The target is a SET domain-containing protein from Neisseriales.

Target sequence: MQHKSLSFILNPIFNWFNIQKSHIHGLGLFSRREIPQGAYLGIAMIKKSAASNYQEHLIEGYGASSEDEWLRVIGARFINHAAEGNIRLEYYGTQVVAYALRKISVGEEITANYVNIYREINLPIPDFCLQSA

Starting minibinder: MSVDDIILAVQSFVQNLDTQDPEELVYLSMKFVAKLFRENPTSDGDKLLIRKLAMEWIRVKIKDQAEERAAQ

Predicted complex (target, then binder):
Amino acid sequence: MQHKSLSFILNPIFNWFNIQKSHIHGLGLFSRREIPQGAYLGIAMIKKSAASNYQEHLIEGYGASSEDEWLRVIGARFINHAAEGNIRLEYYGTQVVAYALRKISVGEEITANYVNIYREINLPIPDFCLQSA
Amino acid sequence: MSVDDIILAVQSFVQNLDTQDPEELVYLSMKFVAKLFRENPTSDGDKLLIRKLAMEWIRVKIKDQAEERAAQ
Repeated sequence: MQHKSLSFILNPIFNWFNIQKSHIHGLGLFSRREIPQGAYLGIAMIKKSAASNYQEHLIEGYGASSEDEWLRVIGARFINHAAEGNIRLEYYGTQVVAYALRKISVGEEITANYVNIYREINLPIPDFCLQSA
Repeated sequence: MSVDDIILAVQSFVQNLDTQDPEELVYLSMKFVAKLFRENPTSDGDKLLIRKLAMEWIRVKIKDQAEERAAQ
């Protein structure tokens, strides 16, 4: 895999992010730096069957059985949904990866539109995604 | 303290801990986490989440301290 040079950038303790009270729901992930449009932000989710080398950085995912489950990178657990998010999530087989959809300013909350990615990886769309307007 | 309050408290504790010794950083941070669990009933799933977050914050702090020393 092309991940040996990658950090878990969406981990809330890497230099890029902090956890704070969200403007949307509960806790959120917030940028500590300016992030250029298109920047690769790392793995957000990984299929449990491919996760053996990453277990210390993962938590259990939402909704799936253990065989079909997608695990979240621990920092990505705090990325809240917004219809007009500032990151995009992309499906690549056993991984979902994150890119900056546009420039992200210092202090900006990190948000993603989860609806399409959950459909693509065949997981139930969480209720919080259906209520966002 | 809610789980969210515990998460924020652990982040603040690790980020503000005044030690350059990685073993002491781990020890004091995880001792603080254990104290919070004794004082606040917390599910096994949430305990695992919080311990993993603490270790990630510890790793970042060790890296940042090493970079500060190299920059001097």

All structures and binding effects described here are computed predictions, not measurements.

Trial 1 mutates the binder with Asp4→Gly + Leu8→Tyr + Arg59→Phe. Asp4 rests on target Leu27, Leu8 covers target Ile19, Gln20, Lys21 and Leu27, and Arg59 grazes target Glu56 and His57. In silico, the variant greatly underperforms the starting design. No reliable pose emerges, so contacts cannot explain why, though glycine may weaken helix 1.

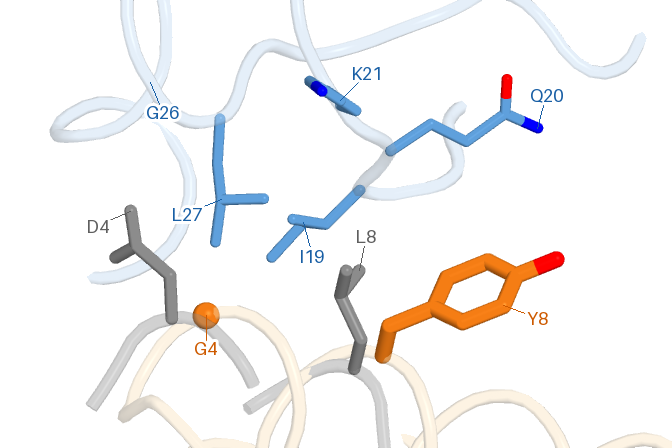
Leu8→Tyr + Asp4→Gly by target Ile19, Lys21 and Leu27, with old side chains gray, new ones orange and target residues blue. Dashes in these pictures mark polar contacts in a single prediction; the text follows the consensus of the predictions, so the two can differ.

Trial 2 is Leu8→Thr + Gln11→Glu + Leu49→Val. Leu8 lies across the target's strands, Gln11 hydrogen-bonds to target Ile19's backbone, and Leu49, in helix 3, meets target Ile74 and Arg77. It underperforms the start by far. The replacements make only glancing contact, suggesting that threonine and valine are too short and that glutamate lacks a needed hydrogen-bond donor.

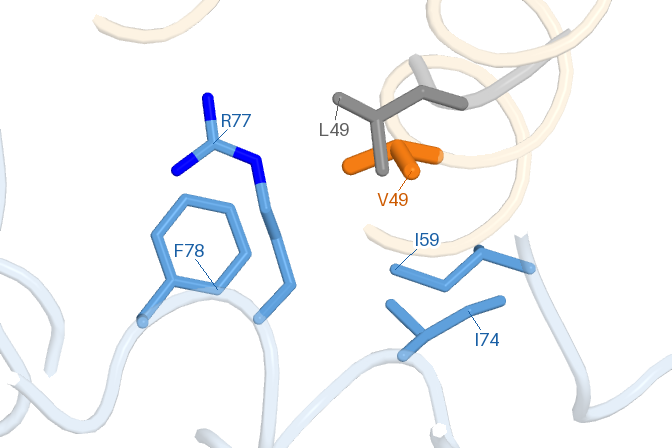
Leu49→Val beside target Ile74, Arg77 and Phe78.

Trial 3 makes Thr19→Ile + Trp57→Phe. The binder's loop residue Thr19 has no lasting target contact, while Trp57, in helix 3, touches target Ile19. This outperforms the start and becomes the working design. Phe57 reaches target Phe14 as well as Ile19, and binder Asp64 gains a salt bridge to target Arg32. The smaller ring may seat the helix better, though the loop mutation could contribute indirectly.

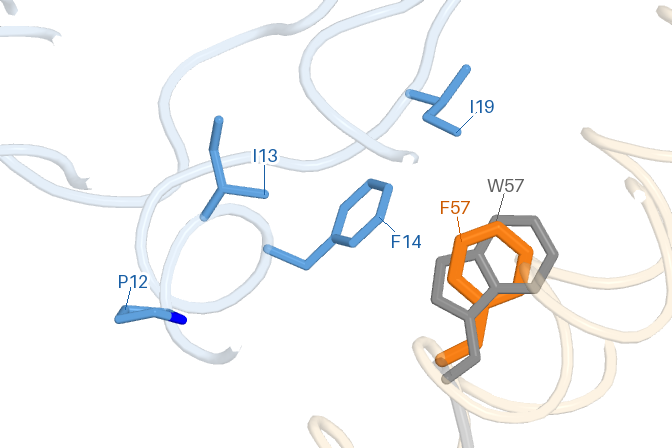
Trp57→Phe beside target Phe14 and Ile19.

Trial 4 adds Ser2→Asn + Leu28→Glu + Lys63→Glu. Only Lys63 steadily touches the target, at Asn15. The variant outperforms the working design and replaces it. Binder Glu63 and Arg59 now hydrogen-bond to target Asn15, a plausible source of the gain, although the mutations outside the interface may share the credit.

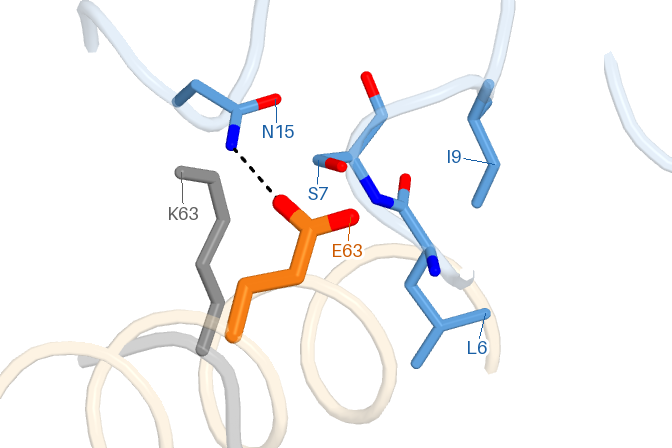
Lys63→Glu near target Ile9 and Asn15.

Trial 5 tests Lys52→Trp + Glu56→Gln. Lys52 lies along target Glu56, His57 and Ile74 and bonds to target Ile59's backbone; binder Glu56 touches target Phe14. The pair underperforms heavily. Trp52 bonds to target Glu56's backbone instead, and binder Glu63 loses its hydrogen bond, perhaps because the bulky ring fits this target loop poorly.

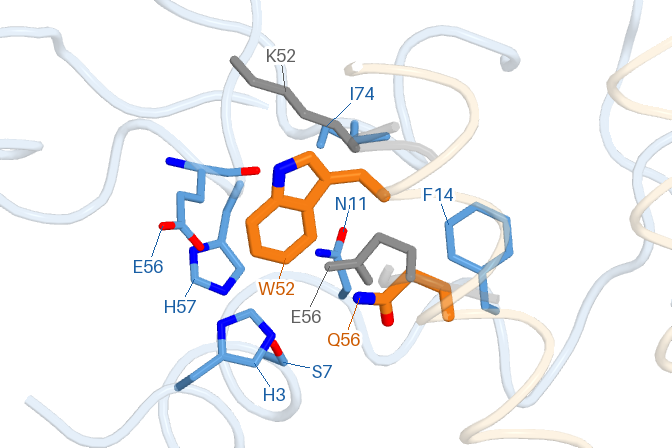
Lys52→Trp + Glu56→Gln with target Phe14, Glu56, His57 and Ile74.

Trial 6, Asp4→Tyr + Arg59→Tyr + Asp64→Asn, changes the partners of target Leu27, Asn15 and Arg32, respectively. It underperforms. Tyr4 touches target Gly26 and Leu27, but position 59's hydrogen bond and position 64's salt bridge disappear, which probably outweighs the added packing.

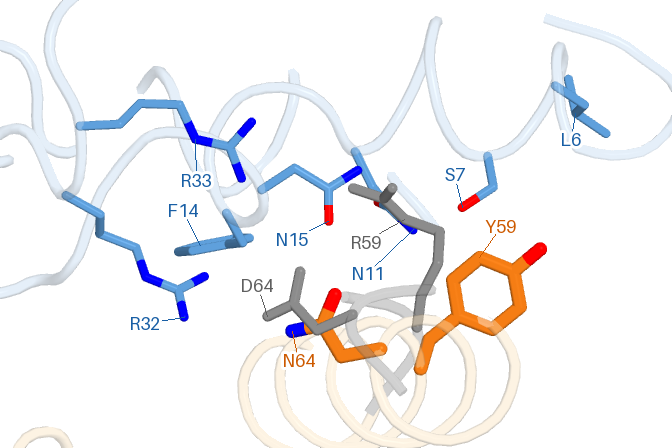
Arg59→Tyr + Asp64→Asn near target Ser7, Asn15 and Arg32.

Trial 7 alters helix 1 with Asp4→Glu + Ile7→Val + Gln11→Thr. Asp4 meets target Leu27, Ile7 nestles among target Ile19, Leu27 and Phe78, and Gln11 bonds to the target's backbone. The working design far outperforms this variant. Glu4 adds target Gly26, but Val7 loses target Phe78 and Thr11 loses the bond, both apparently for lack of reach.

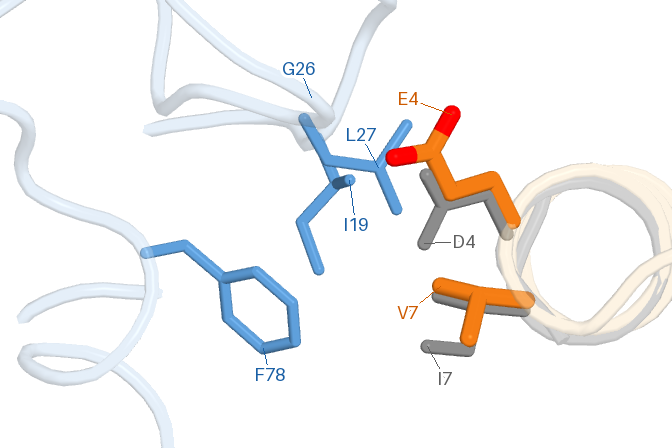
Ile7→Val + Asp4→Glu with target Ile19, Gly26, Leu27 and Phe78.

Trial 8 is Leu49→Tyr + Glu63→Gln. Leu49 leans on target Ile74 and Arg77, and Glu63 bonds to target Asn15. Performance in silico is about level, and the working design stays. Tyr49 adds contact with target Phe78 and hydrogen bonds to target Arg77 and Gly75's backbone, while Gln63 only brushes its partner. Gain and loss may cancel.

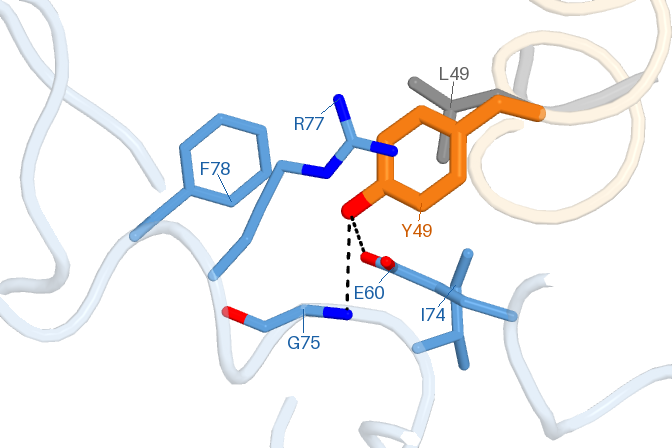
Leu49→Tyr among target Ile74, Gly75, Arg77 and Phe78.

In trial 9, Asp4→Ser + Arg59→Gln replaces residues that contact target Leu27 and Asn15, respectively. The variant underperforms. Ser4 keeps its contact while Gln59 disengages, so the missing arginine hydrogen bond is the likelier cause.

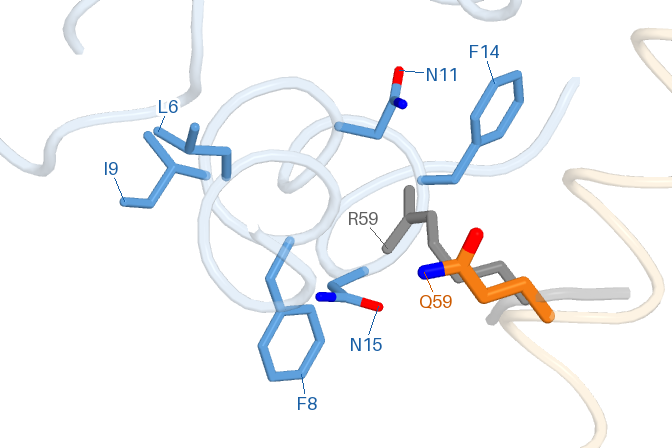
Arg59→Gln near target Asn11, Phe14 and Asn15.

Trial 10 combines Leu8→Phe + Gln11→Met + Ile62→Leu. Leu8 and Gln11 hold the target strand around Ile19, while Ile62 has no steady partner. It underperforms by a wide margin. Phe8 retains only target Lys21 and Leu27, and Met11 touches target Ile19 without bonding to it. Hydrophobic bulk seems a poor substitute for fit and hydrogen bonding here.

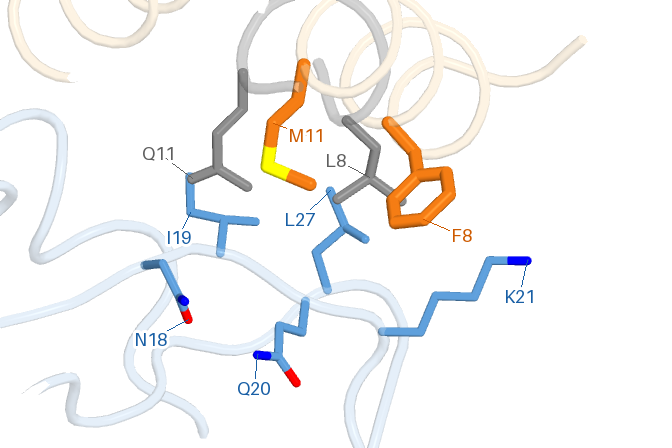
Leu8→Phe + Gln11→Met along target Ile19, Gln20, Lys21 and Leu27.

Trial 11 makes Leu49→Asp + Phe57→Tyr. Leu49 sits against target Ile74 and Arg77, and Phe57 against target Phe14 and Ile19. The result strongly underperforms. Tyr57 preserves the ring's contacts, whereas Asp49, despite bonding to target Gly61's backbone, lies near target Glu60. Repulsion between these negative charges is a likely cost.

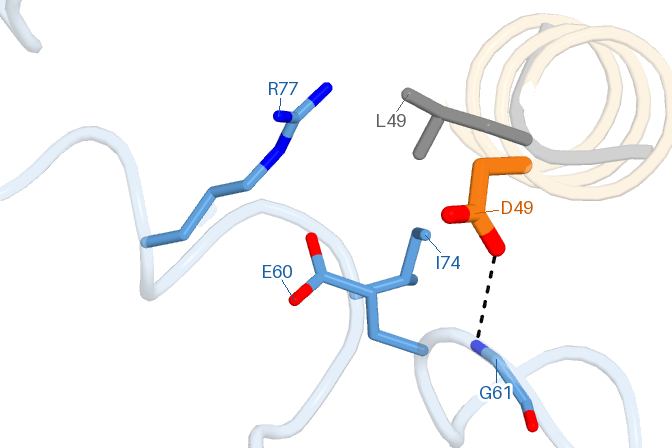
Leu49→Asp with target Glu60, Gly61, Ile74 and Arg77.

Trial 12 tests Leu53→Ile + Phe57→Asp + Glu63→Arg. Leu53 contacts target Phe14, Ile74 and Phe78, Phe57 covers target Phe14 and Ile19, and Glu63 bonds to target Asn15. This greatly underperforms. Arg63 keeps that bond, but Ile53 holds only target Phe78 and Asp57 loses steady contact, pointing to disrupted hydrophobic packing.

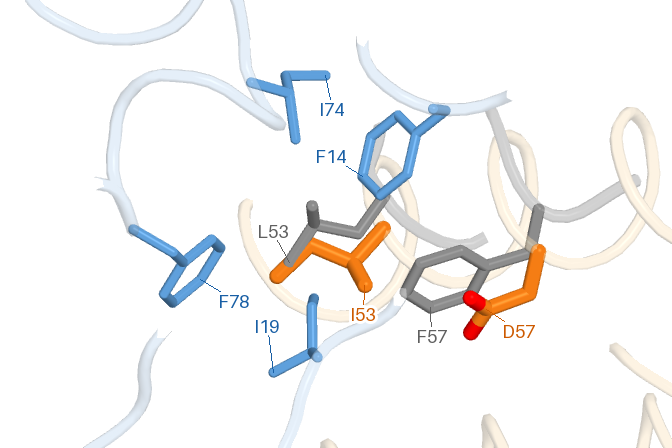
Leu53→Ile + Phe57→Asp facing target Phe14, Ile19, Ile74 and Phe78.

Trial 13 is Lys52→Gln + Leu53→Phe + Phe57→Trp. Lys52 bonds to target Ile59's backbone, and the others cover the patch around target Phe14. In silico it underperforms severely. Gln52 bonds to target Glu56's backbone instead. Both rings engage the patch, but binder Ile7 loses target Phe78 and binder Leu8 loses target Lys21, as if the added bulk crowds helix 1.

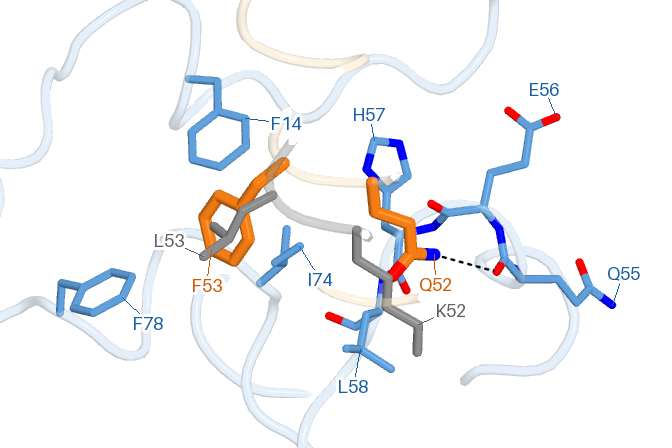
Lys52→Gln + Leu53→Phe with target Phe14, Glu56, Ile74 and Phe78.

Trial 14 introduces Leu53→Arg + Glu63→Thr. Leu53 sits among target Phe14, Ile74 and Phe78, and Glu63 bonds to target Asn15. The working design outperforms it by far. The variant cannot be placed reliably, but burying arginine's charge in a nonpolar patch would probably be costly.

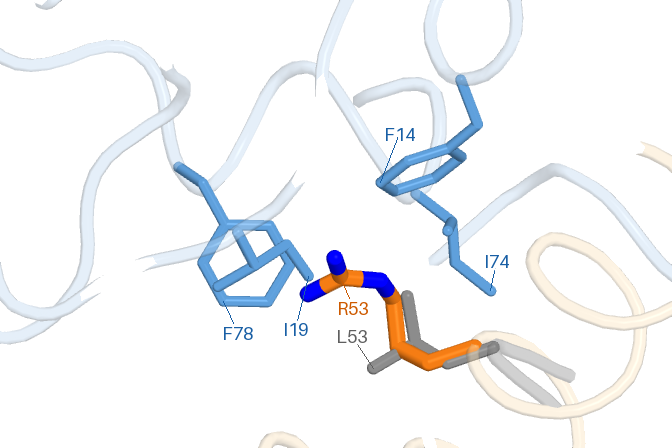
Leu53→Arg, overlaid on the working design's pose, by target Phe14, Ile74 and Phe78.

Trial 15, Gln11→Leu + Leu53→Ile, changes the residues that bond to target Ile19 and fill the hydrophobic patch. It underperforms sharply. Leu11 touches target Phe14 instead, Ile53 loses target Ile74, and binder Leu8 and Leu49 also shed contacts. The missing bond and altered branching may loosen both helices.

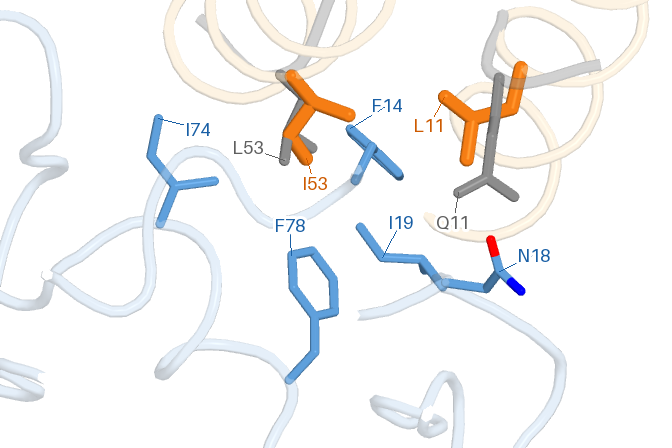
Leu53→Ile + Gln11→Leu near target Phe14, Ile19, Ile74 and Phe78.

Trial 16 applies Lys52→Asn + Arg59→Tyr + Asp64→Tyr to the polar partners of target Ile59, Asn15 and Arg32. The variant underperforms markedly, falling far behind. Those links vanish, Tyr59 meets target His57, and the binder shifts, suggesting that they help position helix 3.

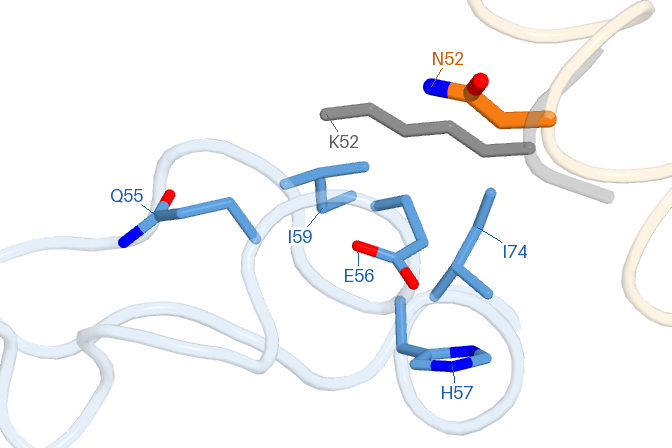
Lys52→Asn beside target Glu56, His57, Ile59 and Ile74.

Trial 17 is Asp4→Thr + Leu8→Trp + Ile62→Met. Asp4 and Leu8 share target Leu27, while Ile62 makes no lasting contact. It greatly underperforms. There is no dependable pose to explain this, though tryptophan may be too large for the strand surface under position 8.

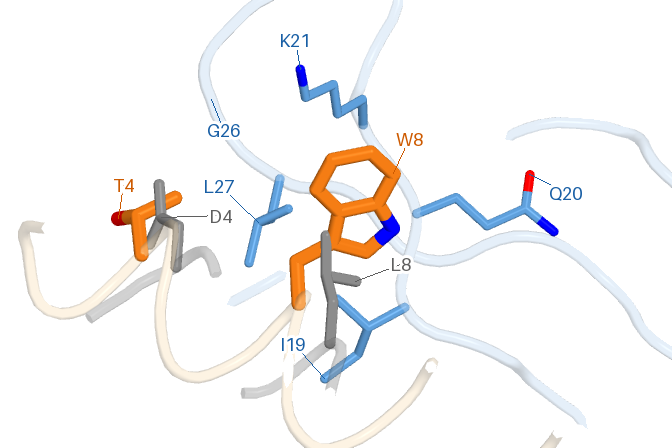
Leu8→Trp + Asp4→Thr by target Ile19, Lys21 and Leu27.

The best design overall comes from trial 4. It carries Ser2→Asn + Thr19→Ile + Leu28→Glu + Trp57→Phe + Lys63→Glu, far outperforms the start in silico, and has a confidently predicted interface.

Final sequence: MNVDDIILAVQSFVQNLDIQDPEELVYESMKFVAKLFRENPTSDGDKLLIRKLAMEFIRVKIEDQAEERAAQ

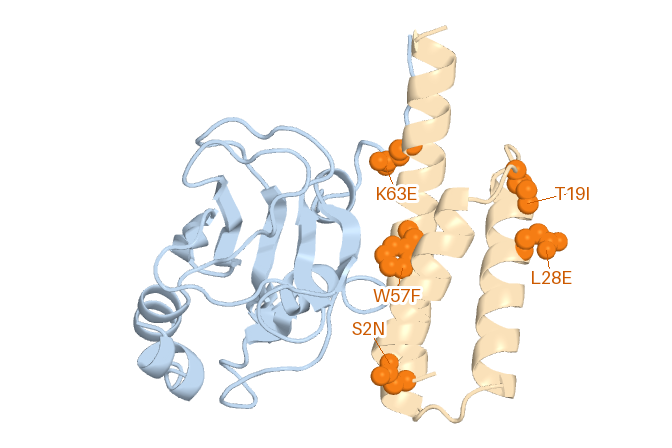
The final complex, with the target pale blue, the binder pale orange and side chains changed from the start as orange spheres.

The predictions favor closely fitting hydrophobic side chains over target Phe14, Ile19, Leu27, Ile74 and Phe78, supplied by binder Ile7, Leu8, Leu49, Leu53, Phe57 and Val60. Position 49 may also accept tyrosine. Around this core they favor polar groups with enough reach: binder Gln11 and Lys52 donating hydrogen bonds to the target's backbone, binder Arg59 and Glu63 bonding to target Asn15, and binder Asp64 pairing with target Arg32.

They disfavor aromatic rings at binder position 8, shorter side chains at 7 or 8, charges at 53 or 57, an acid at 49, and loss of the polar links. Every variant that replaces Leu8, Gln11, Lys52 or Leu53 fares far worse. Because mutations always come in groups here, each single-position preference remains an inference.